# Shaping a minibinder for a DUF4219 domain-containing protein

The target is a DUF4219 domain-containing protein from Liliopsida, or possibly one domain of it.

Target sequence: MSGGKGDGAEVSGVKEGATVIQRIVREVGGGTAFPLLTKTNYSDWALLMRVKLKARGLWDAVDKGGADPQEDMMALDALVSAVPPEMVATVADKRSAKEAWDAIATMRVGDDRVKKAAAQQLRSQFDRAMFVEGESVEDFALRLNGMVTTLATLGEKVEEHTVVEKILRCVPPRLKQITLAISTLLDVQSLTVANLMGRLKTAEDAFEEPPSLLQ

Starting binder sequence: MEKINFSDLTDDELRVFLYLLIFLIPLPDELGEERENRFIDFMERLARKHGNEDLYRMAQKMRKMSSEERREHFRELFEQAYERYKEIQRRQ

Predicted starting complex, target first:
Amino acid sequence: MSGGKGDGAEVSGVKEGATVIQRIVREVGGGTAFPLLTKTNYSDWALLMRVKLKARGLWDAVDKGGADPQEDMMALDALVSAVPPEMVATVADKRSAKEAWDAIATMRVGDDRVKKAAAQQLRSQFDRAMFVEGESVEDFALRLNGMVTTLATLGEKVEEHTVVEKILRCVPPRLKQITLAISTLLDVQSLTVANLMGRLKTAEDAFEEPPSLLQ
Amino acid sequence: MEKINFSDLTDDELRVFLYLLIFLIPLPDELGEERENRFIDFMERLARKHGNEDLYRMAQKMRKMSSEERREHFRELFEQAYERYKEIQRRQ
Repeated sequence: MSGGKGDGAEVSGVKEGATVIQRIVREVGGGTAFPLLTKTNYSDWALLMRVKLKARGLWDAVDKGGADPQEDMMALDALVSAVPPEMVATVADKRSAKEAWDAIATMRVGDDRVKKAAAQQLRSQFDRAMFVEGESVEDFALRLNGMVTTLATLGEKVEEHTVVEKILRCVPPRLKQITLAISTLLDVQSLTVANLMGRLKTAEDAFEEPPSLLQ
Repeated sequence: MEKINFSDLTDDELRVFLYLLIFLIPLPDELGEERENRFIDFMERLARKHGNEDLYRMAQKMRKMSSEERREHFRELFEQAYERYKEIQRRQ
């Protein structure tokens, strides 16, 4: 951990101390030049590491191997600086930056499968979702958006028009005439959920007249 | 404008007709032309379905109008369709 940091703090360098330093070193953490690998961000981490290693002239050492010993050691140091403490010993023990990179990828394969399985399960739940008795359109939309947000954290993006189309298909019978008018007049592919909610409200309100209390 | 007989429309069709006009009437002229054409297409389909000559003739007439001319006709269509809607509600 003695890497003198023109950067300061590292990594994790960084204990007790260490917990505070981990946060700061990531710069925070001290001008962290490198992202910290977690169990759920391998794909994003790998993309950013590739860019950062290319910027430093170190990517060939990681990708192809066979670099001169100084470049290889610099690449390995970068990788050690970008992994959580429990992986440092395994990564640092590799004979080359290429071997360390491959080992990181291997250790994350299982986590990737779990992430994909969770996304598949949640997408099935999204596809099966229906209005619950007495649920407002707003509450249904919030429930769907909650699933969409979670799917995004699992690496699966659901387009907003998909959510709009889901709502339009699932509305209770009292709203079917309104949704038919929306689908007839408007380009559903370009609607947002907020726009859809506003139009449903406008249409519902348009026929409401106060009851005549003087009949 | 010519008086249109809406009595051929089902309650659901009449509601859709009114909702389409609610979404259409406040539009700026330039931004609404494609939507106006979609409404006129709906009028024509509904007229063909029921053999409604009055509605068919109005749809064909409106297809030839500018958006400025159409705007007043949309308001009149709404008023006439809404009077039919109120008539149905009173019978229930």

Every structure and every effect on binding described here comes from computation rather than measurement.

## Binder helix 1 and its neighbours

The starting binder is our first template, meaning the best design so far, from which each variant is made. In helix 1, its I22 rests on target A206; in helix 2, its R35 touches target L185 and L186, near the like-charged R199. With I22F and R35W, is predicted binding stronger or weaker?

Weaker, so the template stays. The variant has no reliable bound structure. Either large ring may crowd the interface, but their effects cannot be separated.

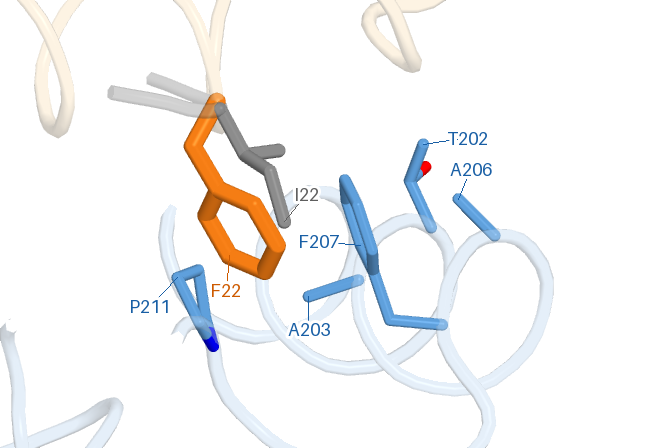
I22F near target T202, A206 and F207, with the old side chain gray, the new one orange and target residues blue. Each close-up shows one of several predicted models, with close polar atoms joined by dashes; some don't hold up in repeat predictions, and the text doesn't count them.

I22L reshapes the same side chain facing target A206. True or false: this variant is predicted to bind better than the template.

False, the two about tie, and I22 stays. Leucine touches target T202 and A203 instead, so a similarly sized hydrophobic residue seems to trade one contact site for another.

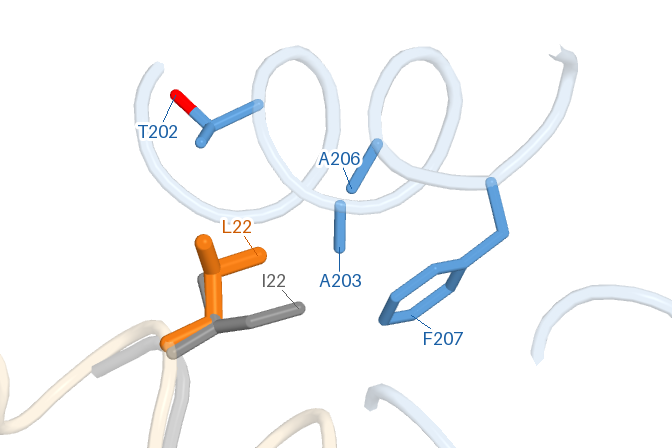
I22L beside target T202, A203, A206 and F207.

R35W, beside target L185 and L186, now comes with Y82L, which replaces a helix 4 tyrosine lying against target F207. Does this variant weaken or strengthen the modelled association?

It weakens it and is set aside, with no dependable placement on the target. Both tryptophan variants have lost ground, which casts suspicion on bulk at binder position 35 without isolating it.

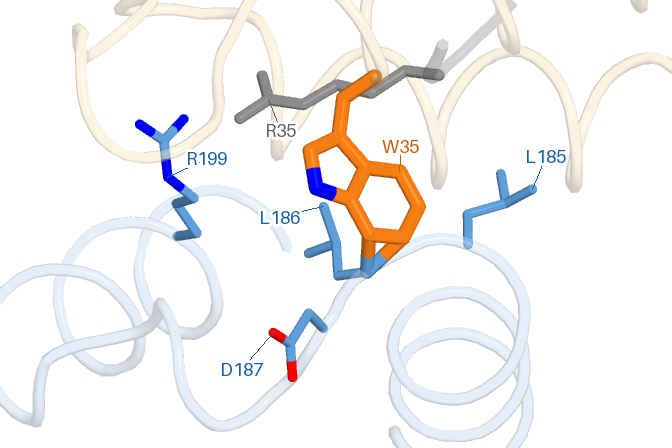
R35W near target L185, L186, D187 and R199.

Binder F23 nestles among target I178, A181, I182, R199 and A203, while binder R38 touches target L185 and hydrogen-bonds to its backbone. Pick the word for predicted binding with F23L and R38E: stronger or weaker?

Weaker, and neither is kept. The new contacts are uncertain, but leucine fills less space than phenylalanine, and glutamate cannot donate arginine's hydrogen bond.

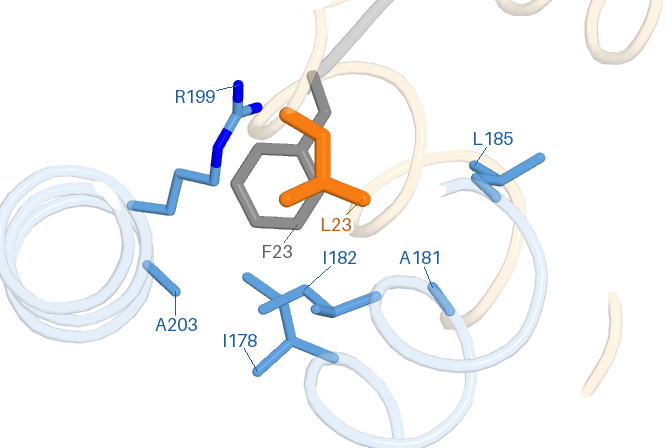
F23L among target I178, A181, I182, R199 and A203.

F23Y and R38Y put tyrosine at those same sites, facing target I182 and L185 respectively. True or false: this variant is expected to outperform the template in binding.

False, it underperforms and is dropped, its binding geometry unresolved. A hydroxyl may be costly to bury at position 23, or a rigid ring at 38 may miss the target backbone.

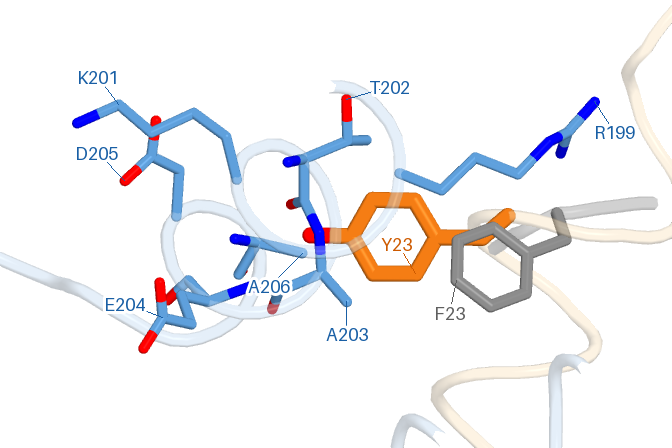
F23Y, laid onto the template's pose, near target R199, T202, A203 and A206.

## Around target Q177, I182 and L214

Binder R15, in helix 1, leans on target Q177. Does R15K weaken or strengthen the predicted association?

It strengthens it, and this variant becomes the template. Lysine keeps the positive charge and the Q177 contact, while binder L24 gains target L185 and binder Y82 gains target P211. The slimmer side chain may let the binder settle differently, though the local contact does not explain the gain.

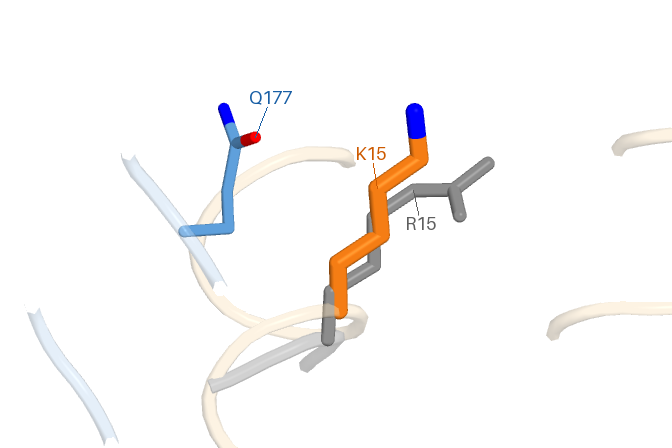
R15K beside target Q177.

E79R reverses the charge of a binder helix 4 residue that only grazes target L214. Is computed binding stronger or weaker?

Neither; it is about equal, so the template stands. The arginine finds no lasting partner, which may be why its charge matters little here. Binder F78 and Y82 both lose touch with target P211.

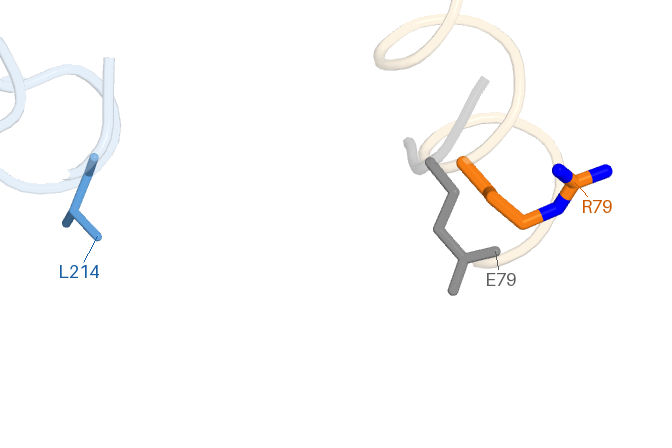
E79R near target L214.

F23L now comes alone, removing the ring held among target I178, A181, I182, R199 and A203. True or false: modelled binding beats the template's.

False, it falls far short, and F23 stays. No trustworthy bound arrangement emerges. This template appears to depend on the ring to fill that largely hydrophobic patch.

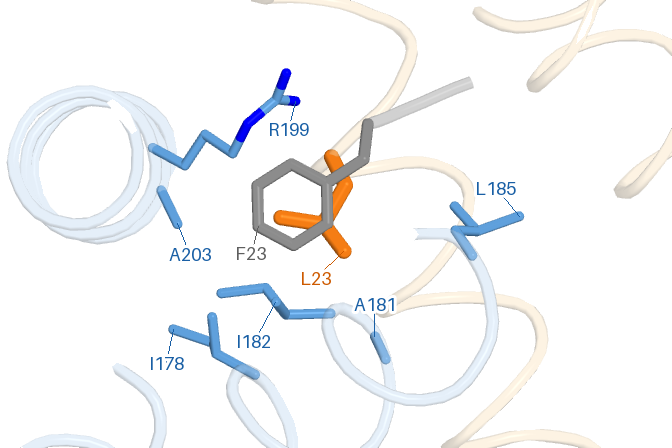
F23L facing target I178, A181, I182, L185, R199 and A203.

Binder D12 hydrogen-bonds to target Q177, and binder F78, in helix 4, lies against target P211 and L214. Do D12Y and F78I together weaken or strengthen the expected association?

They weaken it greatly and are discarded. The binder cannot be placed with confidence; a disrupted hydrogen bond, lost aromatic packing or both could be responsible.

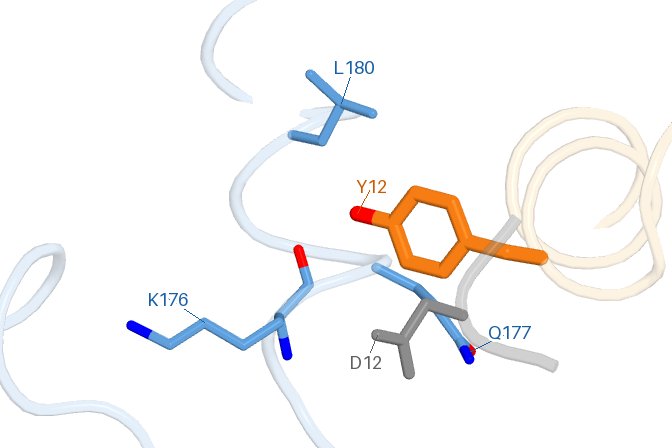
D12Y near target K176, Q177 and L180.

## The target surface around T184 and L185

L20A trims a helix 1 leucine touching target A181, T184 and L185, and R35A trims the arginine on target L185 and L186. Which word fits predicted binding, stronger or weaker?

Stronger, and both replacements enter the template. Each alanine touches target L185, which binder F23 and F39 now reach too, although F23 leaves target A181. Small side chains may let L185 sit deeper, and removing a positive charge near target R199 may ease repulsion. Neither replacement can take the credit alone.

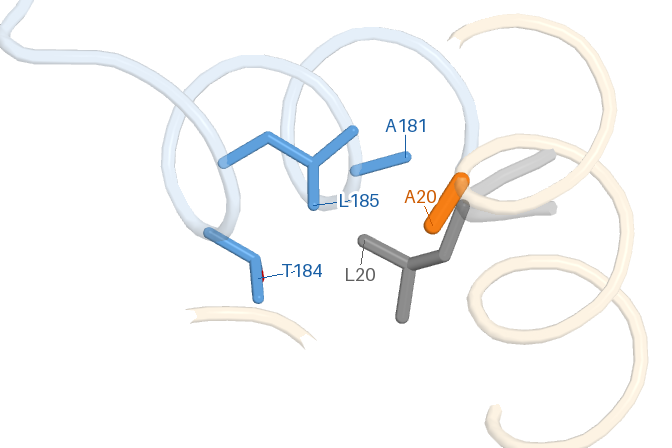
L20A beside target A181, T184 and L185.

Binder R38 now lies along target T184, L185 and D187 and hydrogen-bonds to the backbone of L186, while binder Y85 meets target F207. True or false: R38I with Y85W is predicted to outperform the template.

False, it binds far worse in the model and is not kept. Its contacts are unclear, but isoleucine lacks arginine's reach and side-chain hydrogen bonding, and tryptophan may fit poorly against F207.

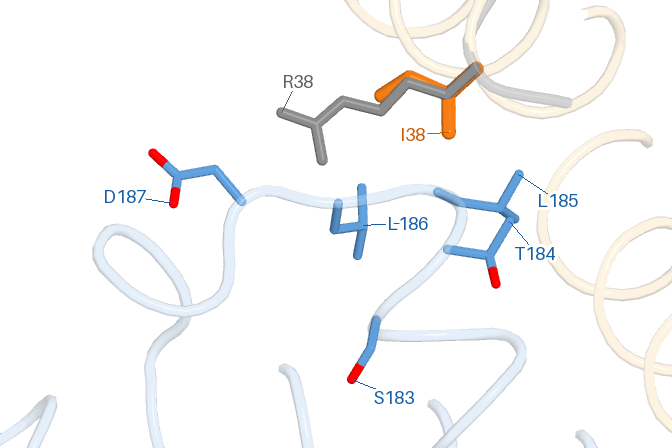
R38I, laid onto the template's pose, near target T184, L185, L186 and D187.

Binder Y19 spans target Q177, I178, A203 and F207, and binder A35 touches target L185. Does the variant with Y19L and A35H weaken or strengthen the computed association?

It weakens it sharply, leaving the template in place. Leucine keeps the tyrosine's partners and histidine reaches target L185 and L186, but binder A20 and F23 lose L185. Leucine may cover the same residues less fully, or histidine may push L185 away from helix 1.

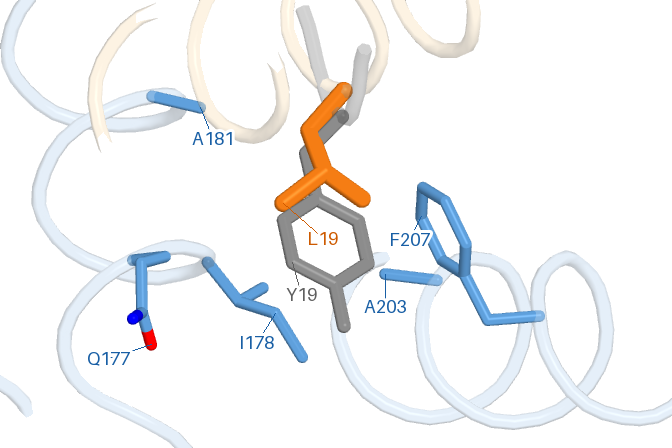
Y19L among target Q177, I178, A203 and F207.

V16I enlarges a binder valine set against target Q177, L180 and A181, while R38M replaces the arginine bonded to target L186. Is predicted binding stronger or weaker?

Much weaker, so the pair is dropped. No convincing complex is available to inspect. Every variant lacking R38 has fared worse, which suggests that its backbone hydrogen bond matters, although each carries a second replacement.

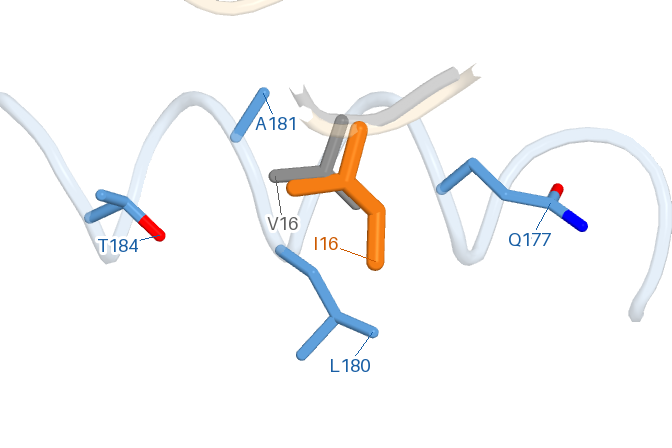
V16I near target Q177, L180, A181 and T184.

Binder L31, in a loop, touches target L186, and binder F42, in helix 2, touches target T184. True or false: L31S with F42L is expected to bind better than the template.

False, they roughly tie, and the template is unchanged. Serine makes no steady contact, while leucine still meets T184. Neither the loop contact nor the ring seems essential in this combination.

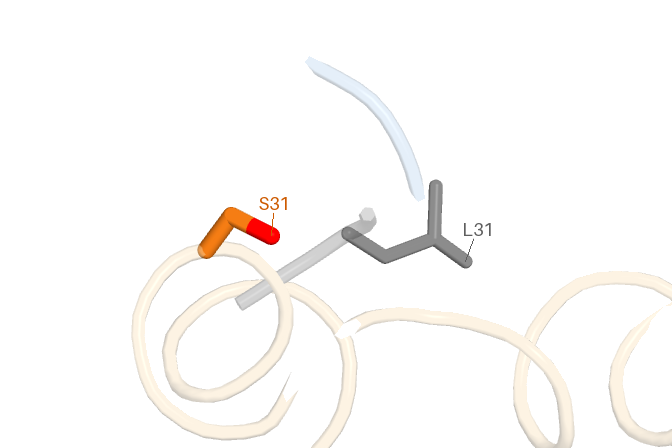
L31S, with the old binder laid onto the new pose and no target residue close enough to draw.

## Binder helices 1 and 4

Binder F23 currently contacts target I178, I182, L185, R199 and A203, and binder R75, in helix 4, just brushes target Q215. Do F23L and R75V weaken or strengthen the predicted association?

They strengthen it, and both join the template. L23 keeps the ring's partners except I178, and V75 only skims target L214, so the contacts offer no clear explanation. F23L alone was very costly in an earlier template. The alanines since added at 20 and 35 may change the fit enough to suit leucine, or R75V may supply the benefit.

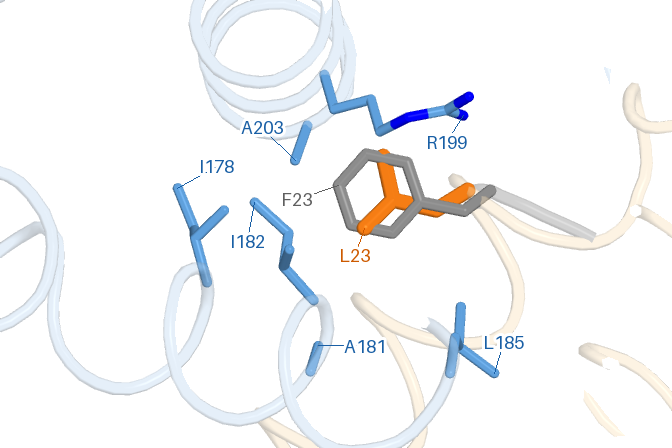
F23L amid target I178, I182, L185, R199 and A203.

Neither binder P26, at the end of helix 1, nor binder E79 has a steady target contact in this template. Choose the word for modelled binding with P26M and E79R: stronger or weaker?

Stronger, and both are carried forward. M26 reaches target T202 and P211, and R79 hydrogen-bonds to the backbone of target L213. Binder L27 also gains target T202, while binder L23 loses target I182. The long side chains plausibly extend the interface. Since E79R alone made little difference earlier, any benefit from it probably depends on its surroundings.

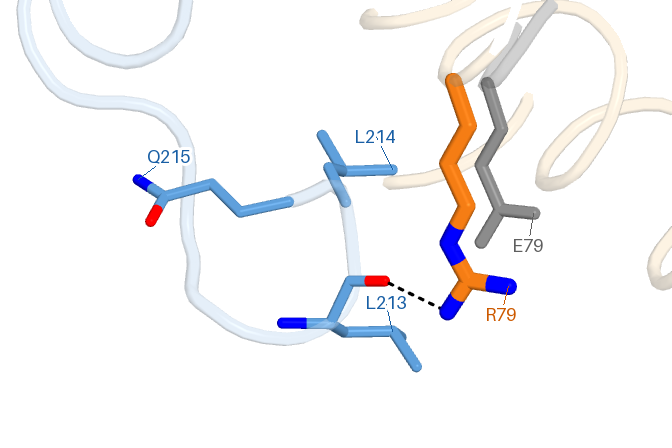
E79R beside target L213, L214 and Q215.

Binder V16 sits against target Q177, L180 and A181, and binder Y82 now rests on target P210. True or false: V16M with Y82F is predicted to outperform the template in binding.

False, the two are about level, and neither replacement is adopted. M16 keeps L180 and A181 but loses Q177, against which binder D12 now settles. F82 still meets P210, suggesting that the tyrosine hydroxyl adds little.

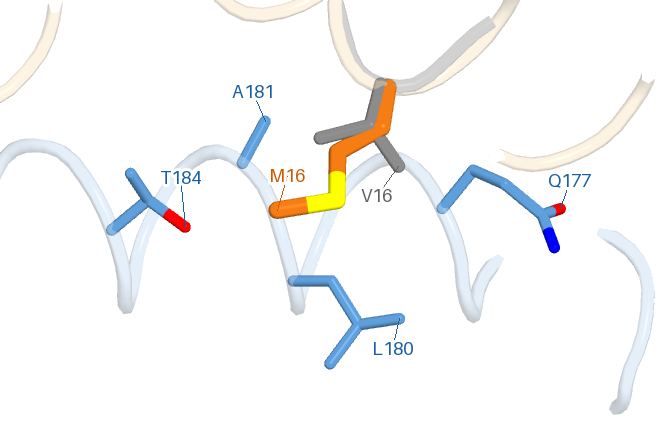
V16M beside target Q177, L180, A181 and T184.

## The whole interface

The best design in the series carries R15K, L20A, F23L, P26M, R35A, R75V and E79R. It is predicted to bind far better than the start, and its interface is modelled with confidence.

Its sequence: MEKINFSDLTDDELKVFLYALILLIMLPDELGEEAENRFIDFMERLARKHGNEDLYRMAQKMRKMSSEERREHFVELFRQAYERYKEIQRRQ

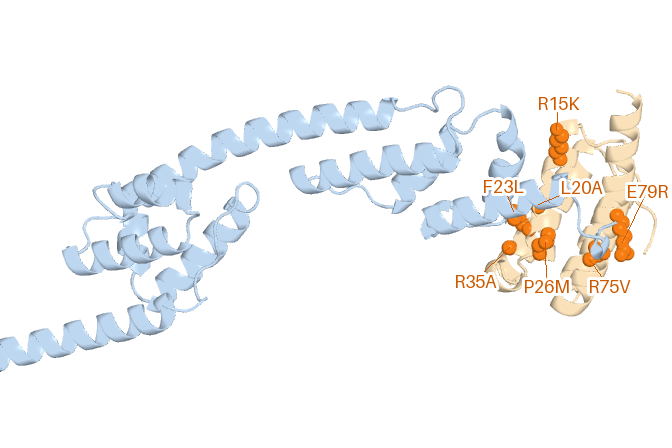
The final complex, with the target pale blue, the binder pale orange and side chains that differ from the start as orange spheres.

The predictions favor a largely hydrophobic binder helix 1 laid across the target's helices. Binder V16 covers target L180 and A181, the ring of binder Y19 bridges target I178 and F207, and position 22 accepts isoleucine or leucine. Near target Q177, they favor lysine over arginine at 15, alongside a hydrogen-bonding D12. Leucine at 23 fares well only in designs that also carry A20, A35 and V75.

Around target L185, the favored arrangement pairs small residues at binder positions 20 and 35 with an arginine at 38 that reaches the target backbone. Toward the edges, binder M26 meets target T202 and P211, binder R79 bonds to target L213, and binder E30 forms a salt bridge with target R199.

The predictions discourage bulky rings at binder positions 22 and 35, tyrosine at 23, and giving up D12, Y19, R38 or F78. Those warnings all come from paired replacements, so each is less certain than the cost of shrinking F23 while its original neighbours remain.